# Mutating a nanobody against a DUF479 domain-containing protein

Target, a DUF479 domain-containing protein from Roseimicrobium: MNWLAHVHLSPPDVEFQLGNLLADVLRREPRGVMGPSFEAGRCCHAAIDRFTDTHPIVHRSKMRIIPSHRRYAGILVDMFYDHFLAKNWEQFHESTLRDFTRQFQAEATSRRHQLPEDGADLIEYLVREDRLYSYRKLDGIEAALQRMSLRLTARWKKTVRMQDAVAPVRLHGEEMEKDFLEFFPELMAYVASGEWWSARSARDAA

Starting nanobody, numbered sequentially rather than by an antibody scheme: DVQLQASGGGSVQAGGSLRLSCVASQNILQFLTLGWYRQVPGSQRERVALIIEDTPFYAGSVEGRFTISRDNAKNSIYLQMNNLKPEDSAVYYCRAFEDDDYWGQGTQVTVSS

Computed backbone of the complex, before any changes:
Amino acid sequence: MNWLAHVHLSPPDVEFQLGNLLADVLRREPRGVMGPSFEAGRCCHAAIDRFTDTHPIVHRSKMRIIPSHRRYAGILVDMFYDHFLAKNWEQFHESTLRDFTRQFQAEATSRRHQLPEDGADLIEYLVREDRLYSYRKLDGIEAALQRMSLRLTARWKKTVRMQDAVAPVRLHGEEMEKDFLEFFPELMAYVASGEWWSARSARDAA
Amino acid sequence: DVQLQASGGGSVQAGGSLRLSCVASQNILQFLTLGWYRQVPGSQRERVALIIEDTPFYAGSVEGRFTISRDNAKNSIYLQMNNLKPEDSAVYYCRAFEDDDYWGQGTQVTVSS
């Protein structure tokens, strides 16, 4: 799942939301610096990714990616699922997508001075770009994929064009949208159960 | 491995200008974040300016006076520093970041009253 889903799946606690959202960019920060809600959010992020990456429905969606781009299927499905979350937002949240993203961005901005600088900078970037709200349209997803593709092209010295996978979804995305609508309630129930926290505690005791 | 070479520092009087350059050994398009940081001896390194993708950000103390830019064809990052003040005196470091974190060797800026 991408940024929008990680914020949505968090409780209405901005510290938890920030831990979940910023887990990758702040992975080198020592534990205990940010407090318990932030650390729980960081753990929740890892649990969401593990549950998603191993789920049969997600594998089915990955197989719907056009064959030429299937090597990027993980990234593509994560982005398309955030799009389908935004498109179907009213099924999964009481507030509108606009109100939810504005509320989160305001609360996150008010806490930016308590964040490590790399996390604060990413928050300011997301707010300035209205990035989470932009996922409601495939144009926002396409723009994000194009920027990621430029970076991967430069890194691998090989042409990457993940944005070319967007056109099939514009025309025939209904089956992947059905996959998302089947999957996301299962992910929500998993996160709400807290069993990912209990499993972590058992692992740490070993 | 990526090497960053910072240059363009020097001595200037208050109100003057300098342009810092940082040349990367690899294509800078691969990095999400490019930036300039500064450090006075005995203090923590502080952010001066950065670009996240194409969006620039500035410390409040330099906003309106400094401009960060990039030239992808030259694998270079720039910091144009105008209306310099004595408090801008520091070693300036360039940075390139996504998963891995790369720093330049630094270039000294000294602003006299």

Every structure and effect described here is a prediction, and no binding measurements are involved.

## 1. N27H+L29I

Both mutations lie in the binder's CDR1. N27 rests against target A154, while L29 only grazes target L150, R151 and A154.

The predicted effect is strongly negative, and the starting design remains the running best. The model cannot place the variant reliably on the target. A ring at 27 or earlier branching at 29 may disturb the loop, but their effects cannot be separated.

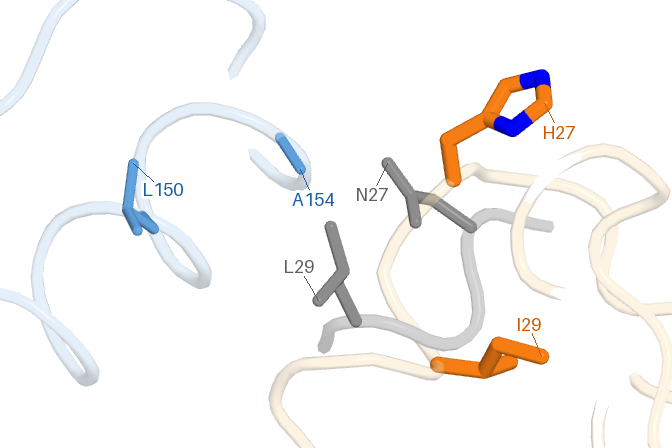
N27H+L29I near target L150 and A154, with old side chains in gray, new ones in orange and target residues in blue. These views use one predicted model apiece and draw its polar contacts as dashes; the discussion ignores those that don't recur across predictions.

## 2. F57L+E98N

Binder F57, in CDR2, lies against target E124, Y125 and R128. E98, in CDR3, forms salt bridges with target R151 and R155.

This variant is much less likely to bind, by the model, and has no dependable bound structure. Shrinking a packing residue while removing a charge may be more than the starting design can absorb.

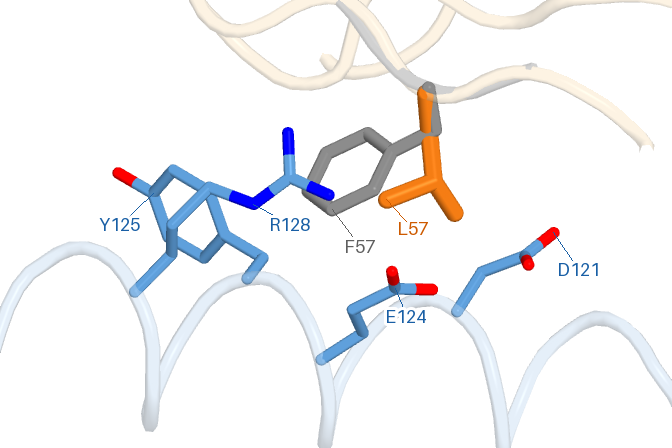
F57L overlaid on the earlier pose, with target D121, E124, Y125 and R128.

## 3. L32F+D100Y

Binder L32, in CDR1, contacts target R151, and D100, in CDR3, pairs with target R28.

The calculation strongly disfavors the pair and settles on no clear binding arrangement. Tyrosine cannot keep the aspartate's salt bridge, and phenylalanine may be too bulky at 32. Either could be responsible.

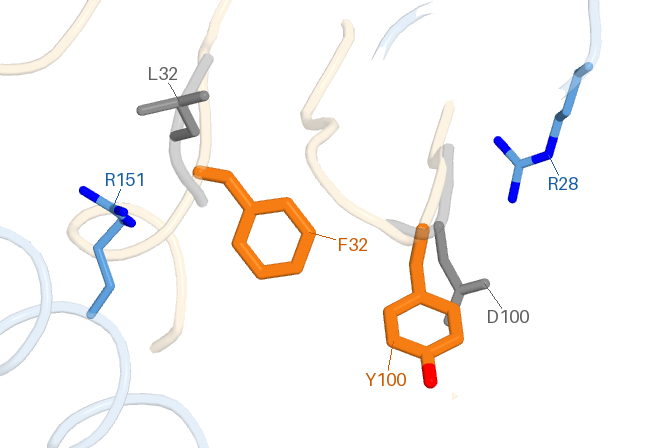
L32F+D100Y overlaid on the earlier pose, with target R28 and R151.

## 4. L32F+T33K

Here the replacement of binder L32, which touches target R151, is joined by a lysine at neighboring T33, which has no consistent target contact.

Predicted binding is greatly reduced, again without a trustworthy pose. L32F is common to this variant and the previous one, which casts suspicion on the ring without clearing the lysine.

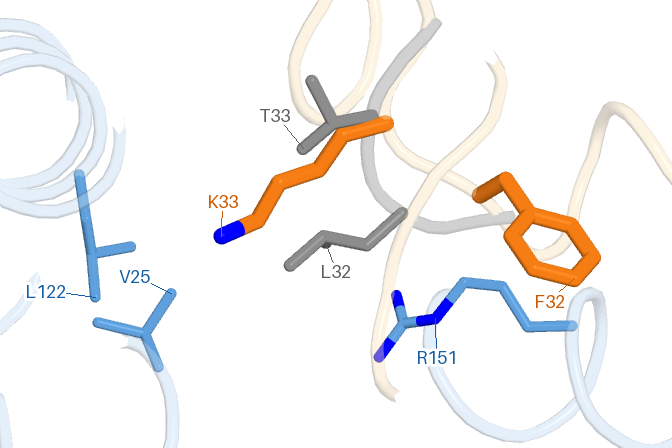
L32F+T33K overlaid on the earlier pose, with target V25, L122 and R151.

## 5. F31M+I52N

Binder F31, in CDR1, brushes target R151. I52, in CDR2, sits against target D121 and Y125.

These mutations are expected to hurt badly, and the position of the nanobody becomes uncertain. Isoleucine offers a nonpolar surface to the target's tyrosine, which asparagine would replace poorly. That is a plausible cause, though F31M may contribute.

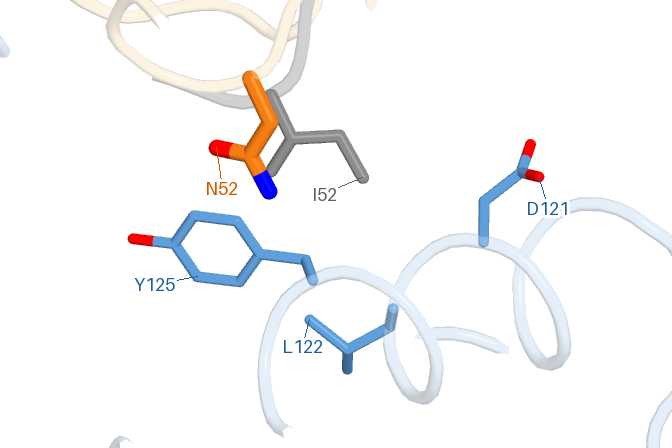
I52N overlaid on the earlier pose, with target D121, L122 and Y125.

## 6. F57Y+D101Y

F57Y adds a hydroxyl to the binder ring lying on target E124, Y125 and R128. D101, in CDR3, makes no lasting contact with the target.

The predicted effect is negative and large, with no reliable complex to inspect. The contacts offer little explanation, although the hydroxyl may be hard to accommodate, or the second tyrosine may reshape CDR3.

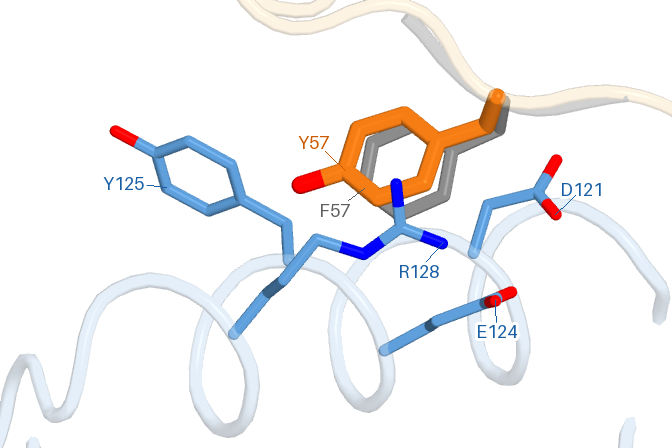
F57Y overlaid on the earlier pose, with target D121, E124, Y125 and R128.

## 7. F31Q+F57D

Two binder phenylalanines become polar: F31, at the fringe of target R151, and F57, which covers parts of target E124, Y125 and R128.

By the model, the variant is far less likely to bind and cannot be positioned with confidence. Aspartate might seem a partner for target R128, but it gives up nonpolar surface and brings negative charge toward target E124. The share due to F31Q is unknown.

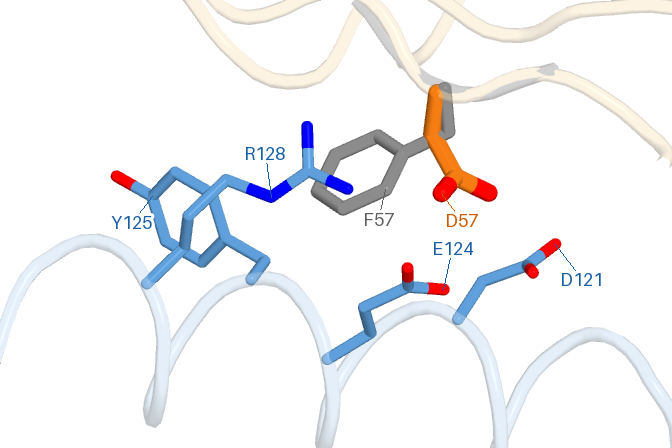
F57D overlaid on the earlier pose, with target D121, E124, Y125 and R128.

## 8. T33K+E98N

Binder T33 has no regular partner on the target, whereas E98 bridges to target R151 and R155.

The calculation favors this variant, which becomes the running best, so both mutations carry forward. K33 forms salt bridges with target D118 and D121, while N98 loses steady contact. Binder Y37 and R95 engage target E117, although R95 leaves target D118, L50 loosens from target D121, and D99 loses a backbone hydrogen bond to target R27.

Lysine plausibly suits this acidic patch, but neither mutation is tested alone. Each appeared earlier in a disfavored pair, so their effects seem to depend on context.

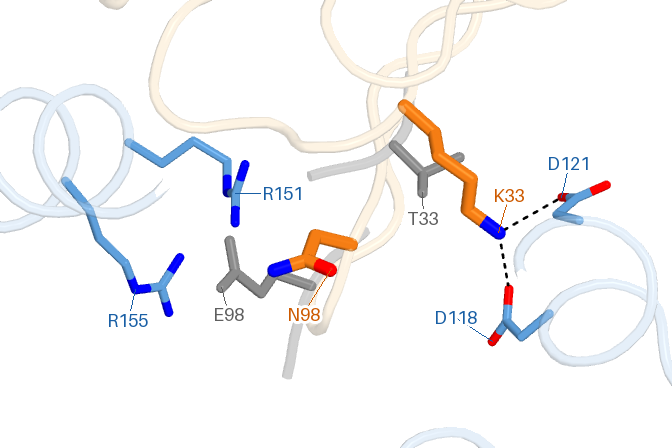
T33K+E98N with target D118, D121, R151 and R155.

## 9. L50V+T55M

In the binder's CDR2, L50 now only skims target D121. T55 rests on target Y125 and R128 and hydrogen-bonds to target E129.

Predicted binding is essentially unchanged, and neither mutation is kept. V50 remains peripheral. M55 lies against target R128 and E129 without the hydrogen bond, so its longer side chain may compensate for the missing hydroxyl.

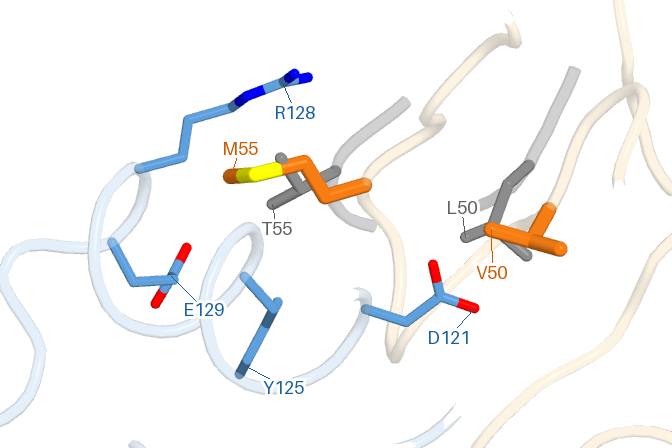
L50V+T55M with target D121, Y125, R128 and E129.

## 10. L32F+F57L

Leucine and phenylalanine trade places in the binder. In the running best, L32 contacts target R151, and F57 contacts target E124 and R128.

The predicted effect is negative. The nanobody adopts a different pose, in which F32 has no stable partner and L57 just reaches target E90 and Q91. L32F has now appeared in three disfavored pairs, suggesting that a ring fits poorly there.

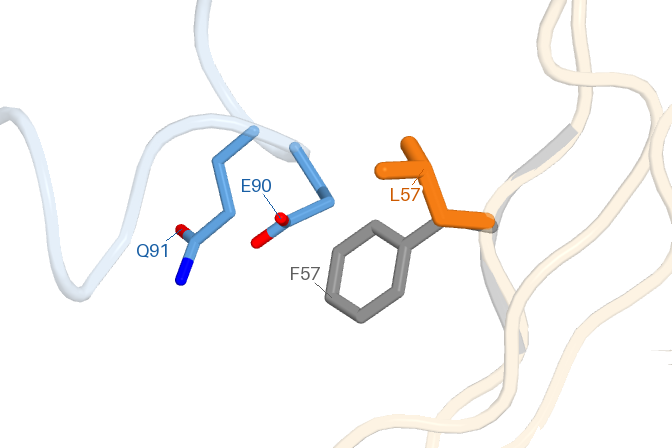
F57L with target E90 and Q91, the earlier binder overlaid on the variant's pose.

## 11. F57L+F97A

Binder F57, against target E124 and R128, again becomes leucine. F97, in CDR3, makes only glancing contact with target E117, D118 and D121.

Predicted binding is greatly improved, and this becomes the running best, carrying T33K+E98N+F57L+F97A. L57 packs against target Y125 as well as E124 and R128, while A97 stays clear of the target. Binder L50 returns to target D121, R95 regains target D118, and D99 adds a backbone hydrogen bond to target R28. K33 lets go of target D121, and Y37 loses its bond to target E117.

Removing a ring beside the acidic patch may let the surfaces settle together. F57L was also in two disfavored pairs, so the gain cannot be assigned to leucine alone.

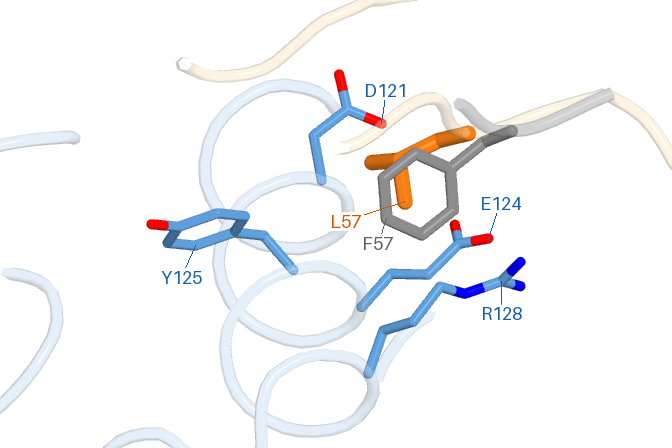
F57L with target D121, E124, Y125 and R128.

## 12. Q30W+L57V

Binder Q30, in CDR1, lies against target A154 and R155, and L57 spans target E124, Y125 and R128.

The variant is strongly disfavored by the calculation, which finds no convincing pose. Valine may be too short to cover leucine's patch, or tryptophan too large for the place glutamine occupies.

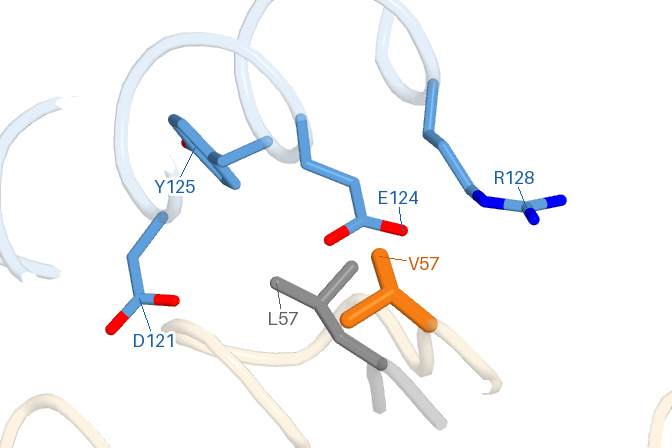
L57V with target D121, E124, Y125 and R128.

## 13. T55A+Y58E

Binder T55 touches target Y125, R128 and E129, hydrogen-bonding to the last. Y58, also in CDR2, has slight contact with target E124.

The pair is expected to hurt and is set aside. A55 keeps target Y125 and E129 but loses R128 and the hydrogen bond, while E58 hovers near target E124 and R128. An earlier variant with methionine at 55 lost that bond at no net predicted cost, so reduced packing or repulsion between E58 and target E124 seems a likelier cause.

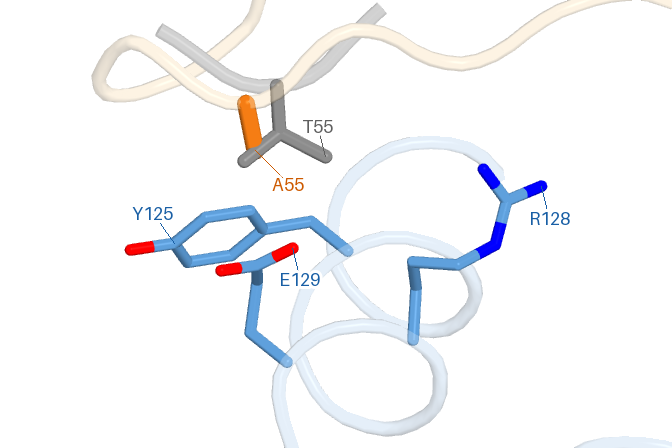
T55A with target Y125, R128 and E129.

## 14. P56D+L57K

These neighboring CDR2 mutations introduce opposite charges. Binder P56 lightly touches target R128, and L57 sits on target E124, Y125 and R128.

Predicted binding falls sharply, and the pose shifts. D56 finds no steady partner, and K57 merely grazes target E90. Losing proline may loosen the loop, while lysine would bring positive charge toward target R128 in the previous pose.

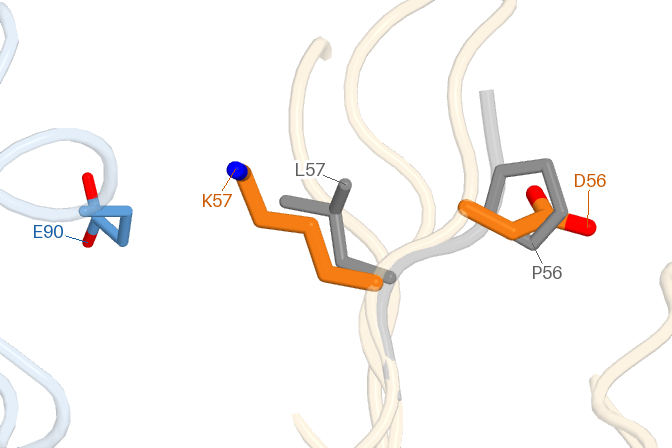
P56D+L57K with target E90, the earlier binder overlaid on the variant's pose.

## 15. L50G+D99N

Binder L50 rests on target D121. D99, in CDR3, has a salt bridge to target R27 and a backbone hydrogen bond to target R28.

The model makes this variant much less likely to bind. N99 keeps the hydrogen bond but loses the salt bridge, G50 leaves the interface, and L57 slips off target Y125. Both the missing charge and glycine's lack of a side chain could matter.

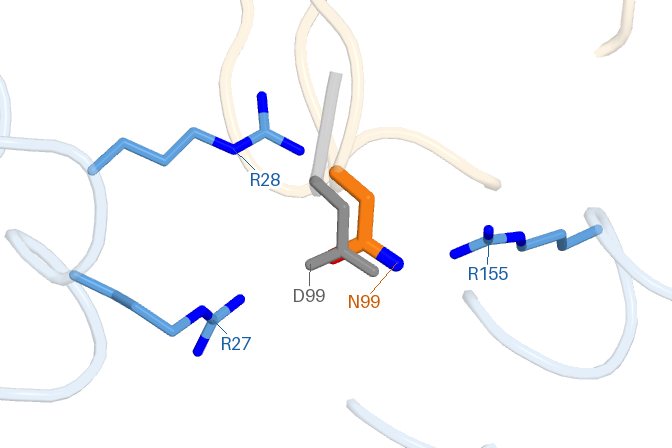
D99N with target R27, R28 and R155.

## 16. E53Y+L57F

Binder E53, in CDR2, packs against target R147 and forms a salt bridge with it. L57, on target E124, Y125 and R128, reverts to phenylalanine.

The calculation disfavors the combination. Y53 reaches target W3, L122 and Y125 and makes a backbone hydrogen bond with R147, but the salt bridge is gone. F57 touches the same residues as leucine. Binder L50 and I52 lose packing on target D121 and Y125, respectively, so the added bulk may displace useful neighbors.

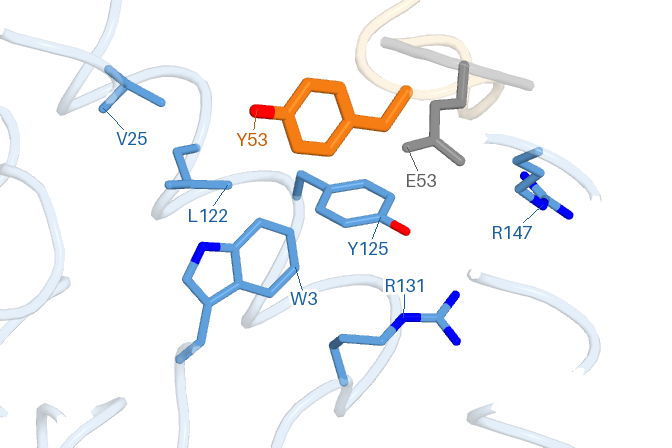
E53Y with target W3, V25, L122, Y125, R131 and R147.

## 17. Q30K+F31I

In CDR1, binder Q30 contacts target A154 and R155, while F31 only brushes target R151.

The effect on predicted binding is strongly negative. K30 keeps target R155 but loses A154, and I31 remains marginal. Lysine may be repelled by the target's arginines here, or removing F31 may alter the loop's shape.

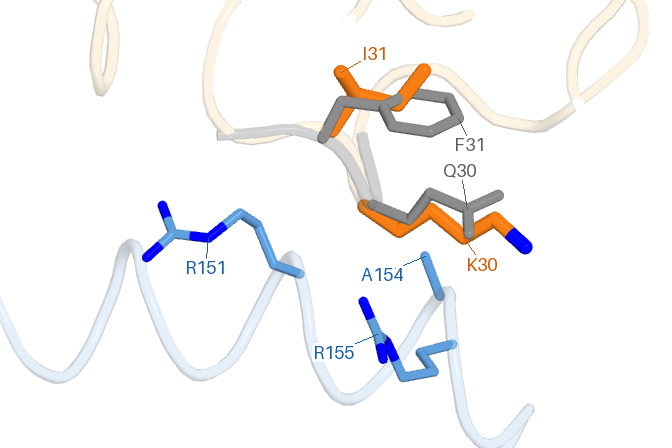
Q30K+F31I with target R151, A154 and R155.

## 18. L57Q+Y58K

Binder L57 fits against target E124, Y125 and R128, with Y58 at the edge of target E124.

These mutations are expected to hurt considerably. Q57 retains only faint contact with its three partners, K58 barely reaches target E124 and R128, and binder T55 loses its packing on target R128. Glutamine probably replaces leucine's nonpolar surface poorly, though the lysine may share the blame.

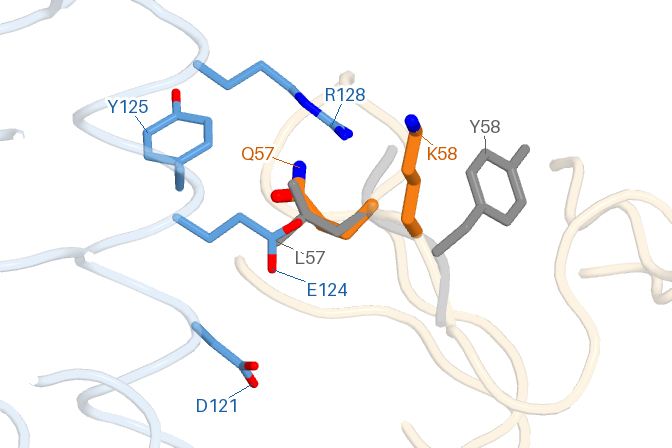
L57Q+Y58K with target D121, E124, Y125 and R128.

## What the predictions favor

The best design overall is variant 11, carrying T33K+E98N+F57L+F97A. It has a confidently modelled interface and is predicted to be far more likely to bind than the starting nanobody.

Final sequence: DVQLQASGGGSVQAGGSLRLSCVASQNILQFLKLGWYRQVPGSQRERVALIIEDTPLYAGSVEGRFTISRDNAKNSIYLQMNNLKPEDSAVYYCRAANDDDYWGQGTQVTVSS

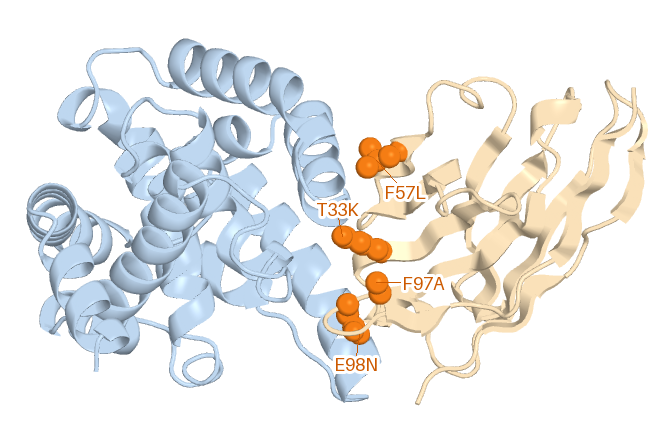
The final complex, with the target in pale blue, the binder in pale orange and side chains that differ from the start as orange spheres.

The predictions favor a binder that follows the target's alternating charges. Positive side chains face the acidic helix, with binder K33 and R95 at target D118, and framework R47 at target D121 and E124. Negative side chains meet the target's arginines, with binder E53 at R147 and D99 at R27. One possible mismatch remains, as binder D101 lies close to target D118.

Between these charges, the model prefers moderately sized packing residues. Binder L50, I52 and L57 cover the target helix from D121 to R128, and T55 extends the contact to target E129. Binder L32 rests on target R151, and neutral Q30 on target A154 and R155. Alanine at binder 97 and asparagine at 98 belong to the favored combination without holding the target themselves.

The changes to avoid, by the calculation, are polar, charged or shorter replacements for binder L57, rings at 32 or 53, lysine or tryptophan at 30, and loss of the side chain at 50, the nonpolar surface at 52 or the charge at 99. Since every variant changes two residues, these preferences are inferred from pairs and may shift with the surrounding sequence.